Designing a minibinder against an archaeal lipoate--protein ligase

This site on the lipoate--protein ligase of an Altiarchaeales archaeon mixed acidic, basic and greasy side chains with exposed backbone. A binder had to replace the water around the polar groups with suitable partners while covering the nonpolar ones.

Target sequence: MEFQEVKMLSSNYKSSGGLIRIRADIQENKINDIMITGDFFIFPDSRIEEIENALEGKELNLDEIRNTIDEILKDSQSTLETEDFVNAIAGLQQEKLAE

Starting binder, 86 residues: RVLAEQEVEILGVRYRLTLRRSGSRYISNLRRLDGDPDDAPDPNPQSNGRPERLIEVLGPNVYRIPIDLSLEGPDYVTVPVTVTVQ

The predicted pose of the binder on its target:
């Protein structure tokens, strides 16, 4: 059994609609695990879990991620827009490069 | 479903904290008890951590929950709040 040291990448993005915090385990440009928290309003609030689930296993490709989030946020009411989430996720790419 | 409702003070401002469960998530909502609700930051946050990662179990029905609160401009604060589930 191997013990794996996992370093979670993080991104904190403050938009006019609120704070988006993301922690993610990115391995070889794939999102193994992702957690979205923060200070914002969204209804139905299950949409955050839907985003987390949809991004798990996906490549860190902002165009594909944008399309995925856009579909999930349809018919939702929020202080945030799709691009706010994309910008927060893009912050993970910057931290990954610095590592 | 509401699991806890209690008053909390963060940075000198009083809030009513409501903790509820939605699916696999715990969701917190802060409603400012003082001042004008039109002021930023919006106290309508969700503590959207997955239960197994961000919520600390301190005892039977007692949890420590990290609460993110937006401040002016790019700033925010994360405050651990202890809640008791009824």
């Amino acid at each position: 059994m191997e013990f794996q040291e996992v370093k979670m990448l993080s991104s904190n993005y403050k938009s006019s609609g609120g704070l988006i915090r993301i922690r993610a385990d990115i391995q070889e440009n794939k999102i193994n695990d992702i957690m979205i928290t923060g200070d914002f309003f969204i209804f139905p609030d299950s949409r955050i879990e839907e985003i987390e689930n949809a991004l798990e296993g996906k490549e860190l490709n902002l165009d594909e991620i944008r399309n995925t989030i856009d579909e999930i946020l349809k018919d939702s009411q929020s202080t945030l827009e799709t691009e706010d989430f994309v910008n927060a996720i893009a912050g993970l790419q910057q931290e990954k490069l610095a590592e | 479903r509401v699991l806890a409702e209690q008053e909390v003070e963060i940075l000198g401002v009083r809030y009513r904290l409501t903790l509820r469960r939605s699916g696999s998530r715990y969701i917190s909502n802060l409603r400012r008890l003082d001042g004008d609700p039109d002021d930023a930051p919006d106290p309508n946050p969700q503590s959207n951590g997955r239960p197994e990662r961000l919520i600390e179990v301190l005892g039977p029905n007692v949890y420590r929950i990290p609460i993110d609160l937006s401040l002016e401009g790019p700033d925010y604060v994360t405050v651990p709040v202890t809640v008791t589930v009824q």

All structures were modelled, and every verdict on binding was a prediction drawn from the modelled interface, not a measurement. Each mutant was built on the best design so far, the template. Below, swapped residues belong to the binder and the residues they touched to the target.

1. The swaps were Ser47 to Glu, Ile65 to Phe and Asp75 to Glu. Only Asp75 had a steady contact, a backbone hydrogen bond to Lys14. The mutant's predicted hold was firmer, and it became the template. Glu75 kept that bond, Phe65 made no steady contact, and Glu47 sat near the like-charged Asp45. Binder Arg25 gained a hydrogen bond to the Ile36 backbone, while binder Leu54 stopped packing on Thr37. No single swap could be credited.

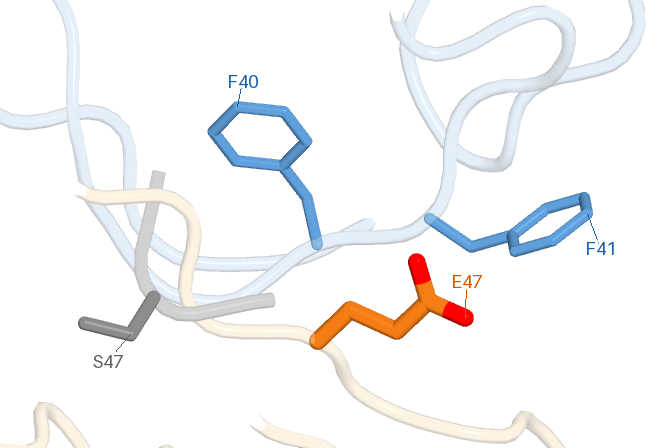
Ser47 to Glu near Phe40 and Phe41, with the old side chain gray, the new one orange and target residues blue. Each close-up shows one of several predicted models, with close polar atoms joined by dashes; the text counts only contacts that most of the models share.

2. Gln46, a loop residue packed against Asp39, was changed to Tyr. The modelled interaction gained strength, and the swap was carried forward. Tyr46 packed on Phe40, and binder Arg50 settled against Thr37. Contact between the aromatic rings plausibly helped in this template.

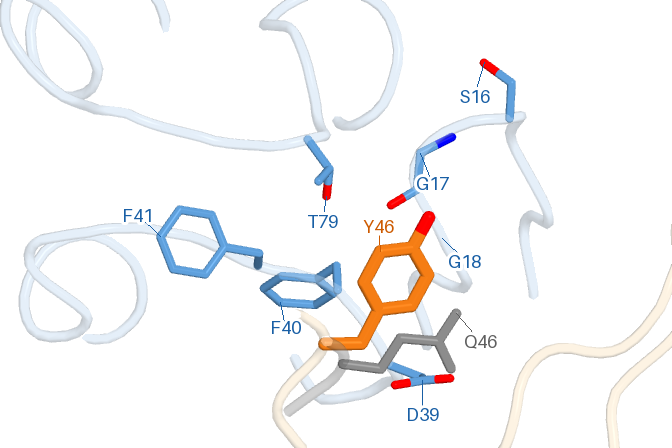
Gln46 to Tyr beside Asp39, Phe40 and Phe41.

3. Glu75, whose backbone bonded to Lys14, became Gln. This mutant was expected to bind far less avidly than the template, and no reliable pose emerged. A backbone bond could not explain this, but an acidic side chain near the positive lysine may have mattered.

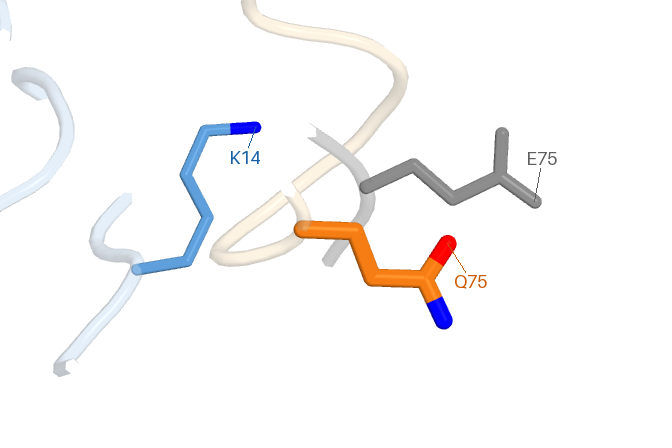
Glu75 to Gln near Lys14.

4. Arg25 went to Phe, Leu54 to Ile and Tyr76 to Ile. Arg25 had bonded to the Ile36 backbone and formed a salt bridge with Glu52, Leu54 had rested on Met35, and Tyr76 had hydrogen-bonded to Asn12 and packed on it and Leu19. Predicted affinity was far lower, with no dependable placement. Neither Phe25 nor Ile76 could supply the old polar contacts, a likely cost.

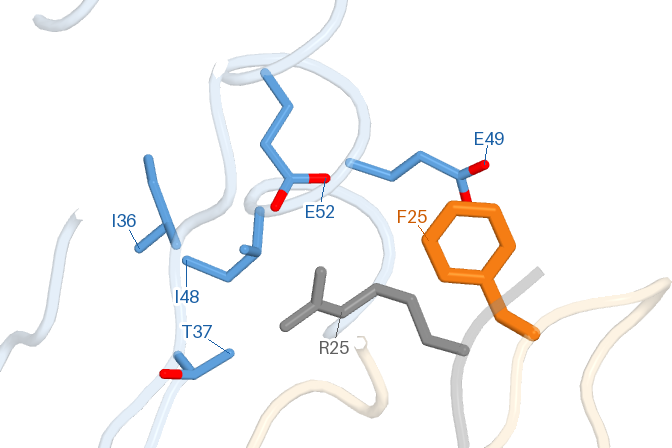
Arg25 to Phe near Ile36, Ile48 and Glu52.

5. Pro45, which grazed Phe41, became Ile, and Leu71, whose backbone bonded to Lys14, became Ala. The computed hold was much looser, and the pose was uncertain. The contacts explained little, though losing a rigid proline or a bulky leucine might have unsettled the binder's shape.

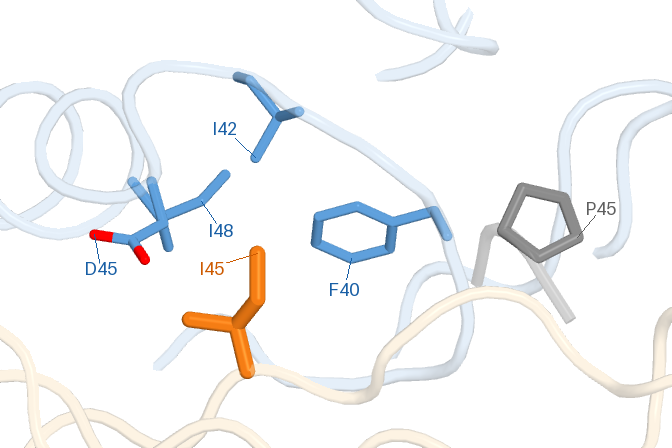
Pro45 to Ile near Phe40, Ile42 and Asp45.

6. Pro51 was swapped for Glu and Pro74 for Ala. The first had brushed Met35 and Thr37, the second Lys14. The predicted interaction lost much of its strength and could not be placed reliably. With so little contact at stake, the prolines may have served mainly to restrain the backbone.

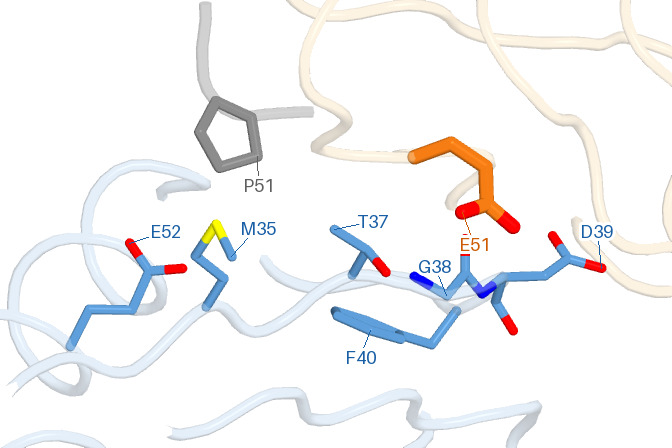
Pro51 to Glu near Met35, Thr37 and Glu52.

7. Gly49, a strand residue just touching Ile36 and Thr37, became Thr, and Glu75, bonded to Lys14, returned to Asp. The mutant was expected to bind far more avidly and became the template. Thr49 packed on Thr37 and Phe40 and made a backbone-to-backbone hydrogen bond with Gly38, while Asp75 kept its bond. Binder Tyr46 gained a bond to the Ser16 backbone and binder Asn48 one to Asp39, though binder Tyr76 stopped packing on Asn12. Threonine favors strands and probably steadied this pairing, but its effect was not isolated.

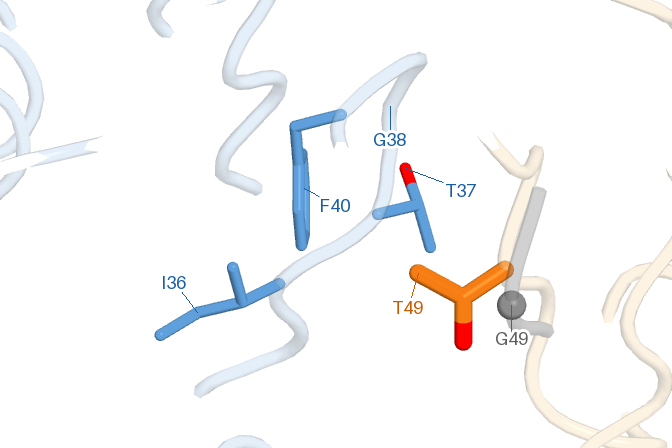
Gly49 to Thr beside Thr37, Gly38 and Phe40.

8. Ile27, lying against Asp45, became Met, and Tyr76, which bonded to Asn12 and packed on Leu19, became Pro. Modelled affinity fell far below the template's, leaving no credible pose. Proline lacks both the hydroxyl and the backbone NH and may have distorted the strand, although Met27 could also have contributed.

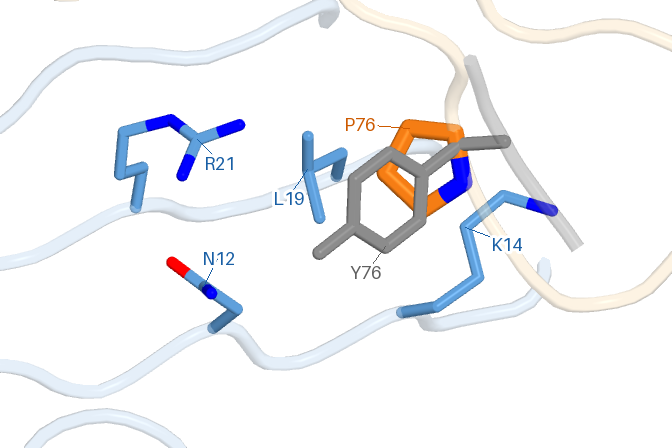
Tyr76 to Pro near Asn12, Leu19 and Arg21.

9. Leu54, a loop residue that now only skimmed Thr37, was changed to Thr. The predicted hold was much looser. Thr54 grazed Met35, while binder Tyr46 lost its contacts with Ser16, Gly17 and Gly18. Leucine may therefore have supported the binding geometry indirectly.

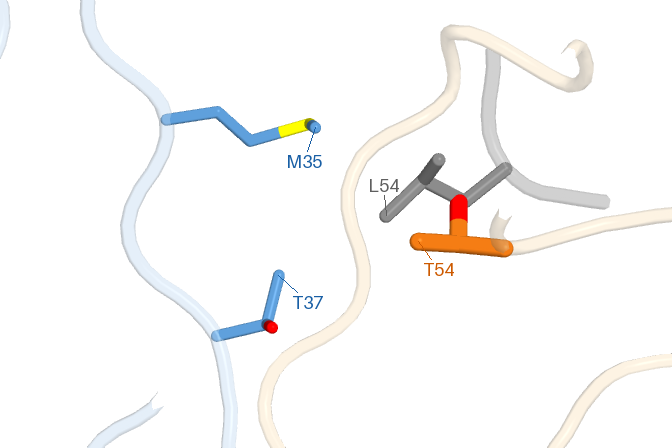
Leu54 to Thr near Met35 and Thr37.

10. Ser22 went to His and Asp68 to Tyr. Ser22 had hydrogen-bonded to Asp45, and Asp68 had packed on Leu19 and paired with Arg21. The computed interaction weakened sharply, and no trustworthy complex formed. Tyrosine could not replace the salt bridge, and either ring may have been too bulky.

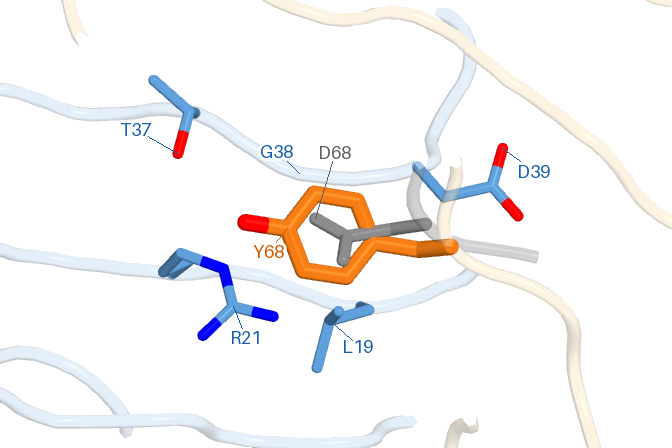
Asp68 to Tyr near Leu19 and Arg21.

11. Tyr46 and Asn48 both became Gln, and Asp75 became Glu. Tyr46 had bonded to the Ser16 backbone and packed on Gly17, Gly18, Asp39, Phe40 and Thr79, while Asn48 had bonded to Asp39 and Asp75 to Lys14. The mutant was expected to bind much less avidly. Gln46 retained only Phe40, Gln48 merely brushed Gly38 and Phe40, and Glu75 kept its bond. The longer amide at 48 perhaps fitted Asp39 poorly.

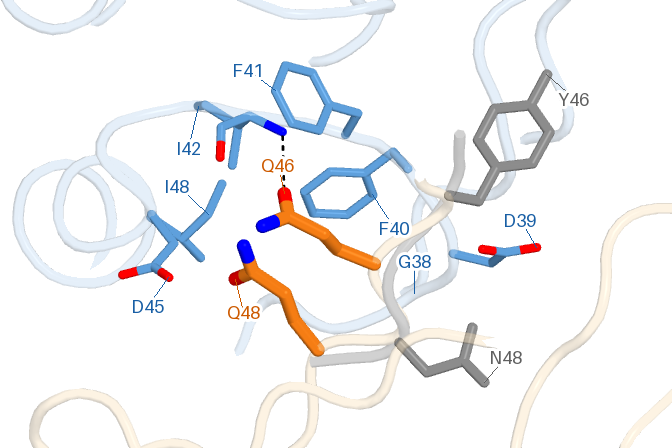
Tyr46 to Gln and Asn48 to Gln near Gly38, Asp39 and Phe40.

12. Ser24, hydrogen-bonded to Glu49, became Met, and Arg53, which paired with Asp33 and lay on Met35, became Pro. Predicted affinity was far lower. Neither newcomer made steady contact, and the binder's central strand lost its backbone bond and packing with Phe40 and a bond to Asp39. Removing partners for the flanking acids probably loosened the center too.

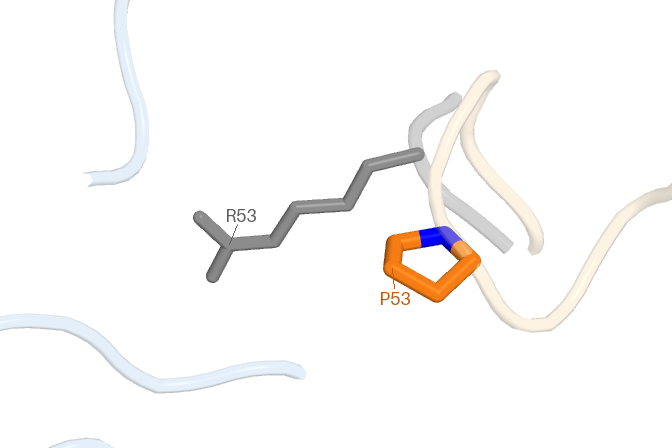
Arg53 to Pro, with no target residue close enough to draw.

13. Tyr46, spanning the Ser16 loop and Phe40, became Phe, and Leu69, in slight contact with Asp39, also became Phe. The modelled hold was much looser, without a convincing pose. Phe46 could offer no side-chain hydrogen bond, but crowding by Phe69 was also a possible cause.

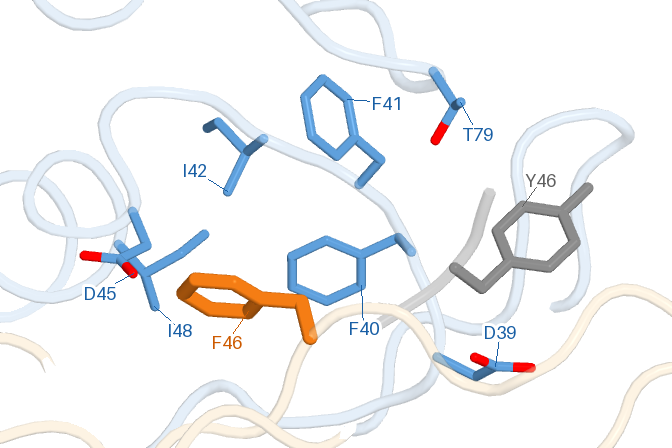
Tyr46 to Phe near Asp39, Phe40 and Thr79.

14. Tyr46, with the same broad contacts, became Gln, and Arg50, packed on Thr37, became His. The predicted interaction kept about the same strength, and the template stayed. Gln46 bonded to Asp39, including its backbone, and packed on it and Phe40. His50 had no steady contact, and binder Asn48 gained a bond to the Gly38 backbone. New hydrogen bonds apparently offset lost packing, suggesting that Gln46 alone had not caused the drop in mutant 11.

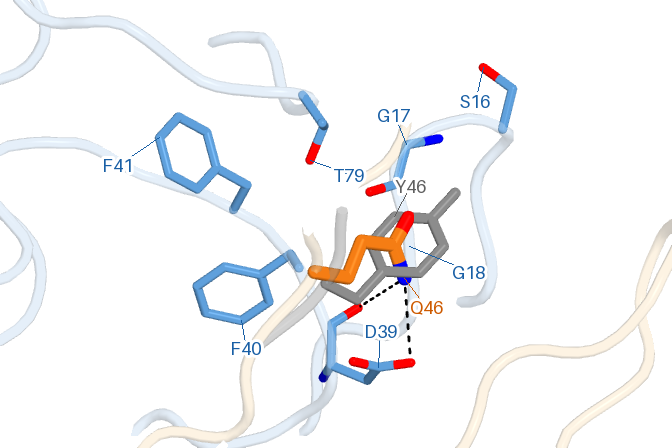
Tyr46 to Gln beside Ser16, Asp39 and Phe40.

15. Gly23 went to Pro, Glu47 to Lys and Asp68 to His. Gly23 had no steady contact, Glu47 had paired backbones with Phe40 near Asp45, and Asp68 had met Leu19 and Arg21. Far less avid binding was predicted, with no secure placement. Any relief of charge repulsion at 47 was perhaps outweighed by losing the Arg21 salt bridge or stiffening the loop.

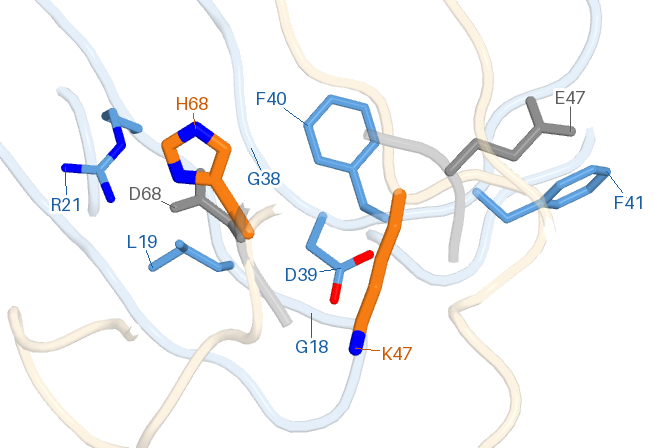
Glu47 to Lys and Asp68 to His near Arg21, Asp39 and Phe40.

16. Asn48, hydrogen-bonded to Asp39, became Tyr, and Pro74, at the fringe of Lys14, became Asp. Computed affinity was far lower, and the pose was unresolved. A large ring may not have fitted at 48, though the lost proline could also have been responsible.

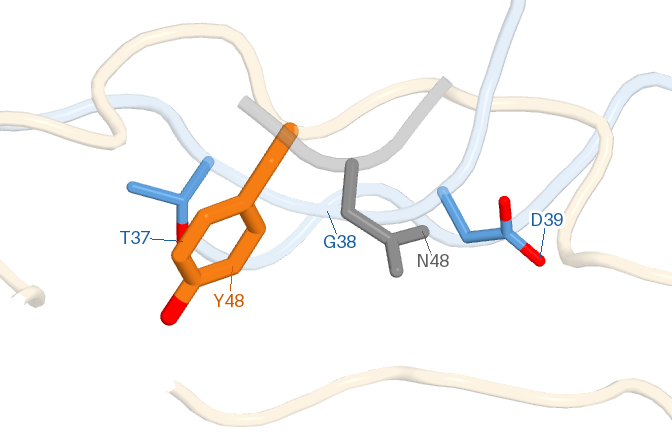
Asn48 to Tyr near Thr37, Gly38 and Asp39.

17. Asn44 became Leu, Tyr46 became His and Leu54 became Ile. Asn44 had grazed Asp39, Tyr46 had covered the Ser16 loop and Phe40, and Leu54 had grazed Thr37. The predicted hold was much looser. Leu44 packed on Gly17, Gly18 and Asp39, but His46 and Ile54 made no steady contact. The central strand's bond and packing with Phe40 vanished, as did binder Arg53's salt bridge to Asp33. The new packing apparently could not compensate.

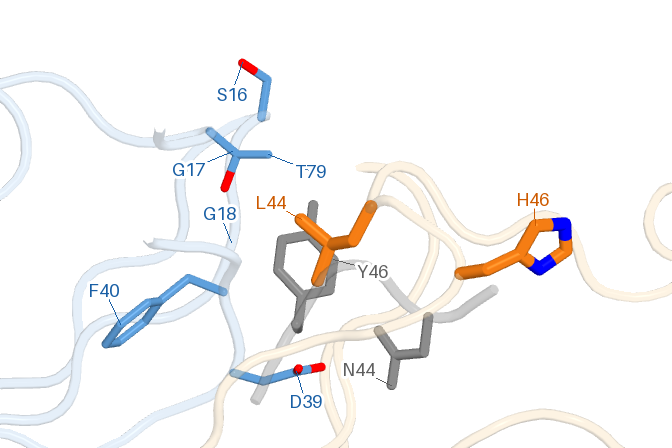
Tyr46 to His and Asn44 to Leu near Gly17, Gly18 and Asp39.

18. Arg53 went to Lys, Leu69 to Tyr and Tyr76 to Ser. Arg53 had engaged Asp33 and Met35, Leu69 had brushed Asp39, and Tyr76 had met Asn12 and Leu19. The modelled interaction lost much of its strength and yielded no reliable pose. Lysine kept the charge and serine the hydroxyl, so shape and reach may have mattered, though the swaps could not be separated.

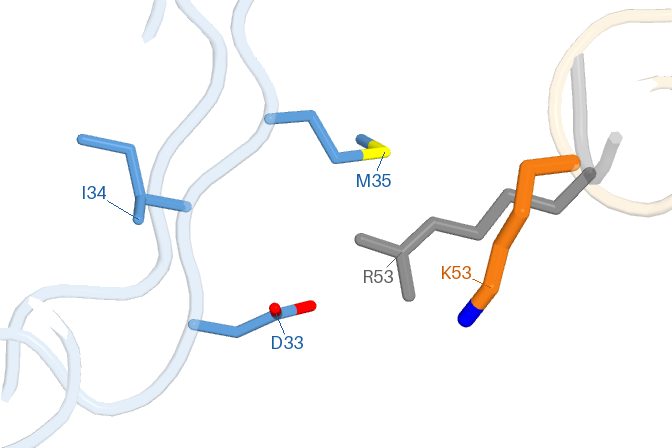
Arg53 to Lys near Asp33, Ile34 and Met35.

The best design was mutant 7, predicted to bind far better than the start through a confidently modelled interface. It carried Tyr46, Glu47, Thr49 and Phe65, with Asp75 restored.

Final sequence: RVLAEQEVEILGVRYRLTLRRSGSRYISNLRRLDGDPDDAPDPNPYENTRPERLIEVLGPNVYRFPIDLSLEGPDYVTVPVTVTVQ

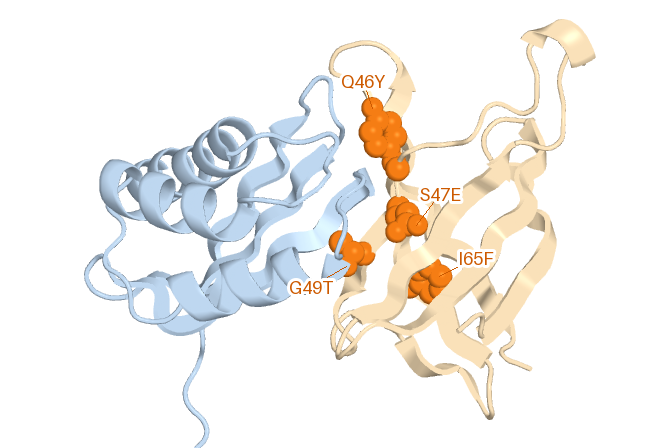
The final complex, with the target pale blue, the binder pale orange and side chains differing from the start as orange spheres.

The predictions favored a binder strand paired with target Gly38 and Phe40 through the backbones of binder positions 49 and 47. Threonine suited 49, asparagine suited 48, and 46 favored a side chain able to pack and hydrogen-bond: tyrosine, or glutamine in one combination.

Around this center, the favored design met target acids with binder Arg20, Arg25, Arg53 and serines 22, 24 and 70. Binder Asp68 paired with target Arg21, binder Tyr76 covered target Asn12 and Leu19, and the binder backbone at 71, 73 and 75 held target Lys14.

The clearest changes to avoid were Gln in place of the acid at binder position 75 and Thr in place of binder Leu54. Removing salt bridges, adding or removing prolines, and putting rings at 48, 68 or 69 also accompanied large predicted losses, but only in combined swaps, so those warnings were less certain.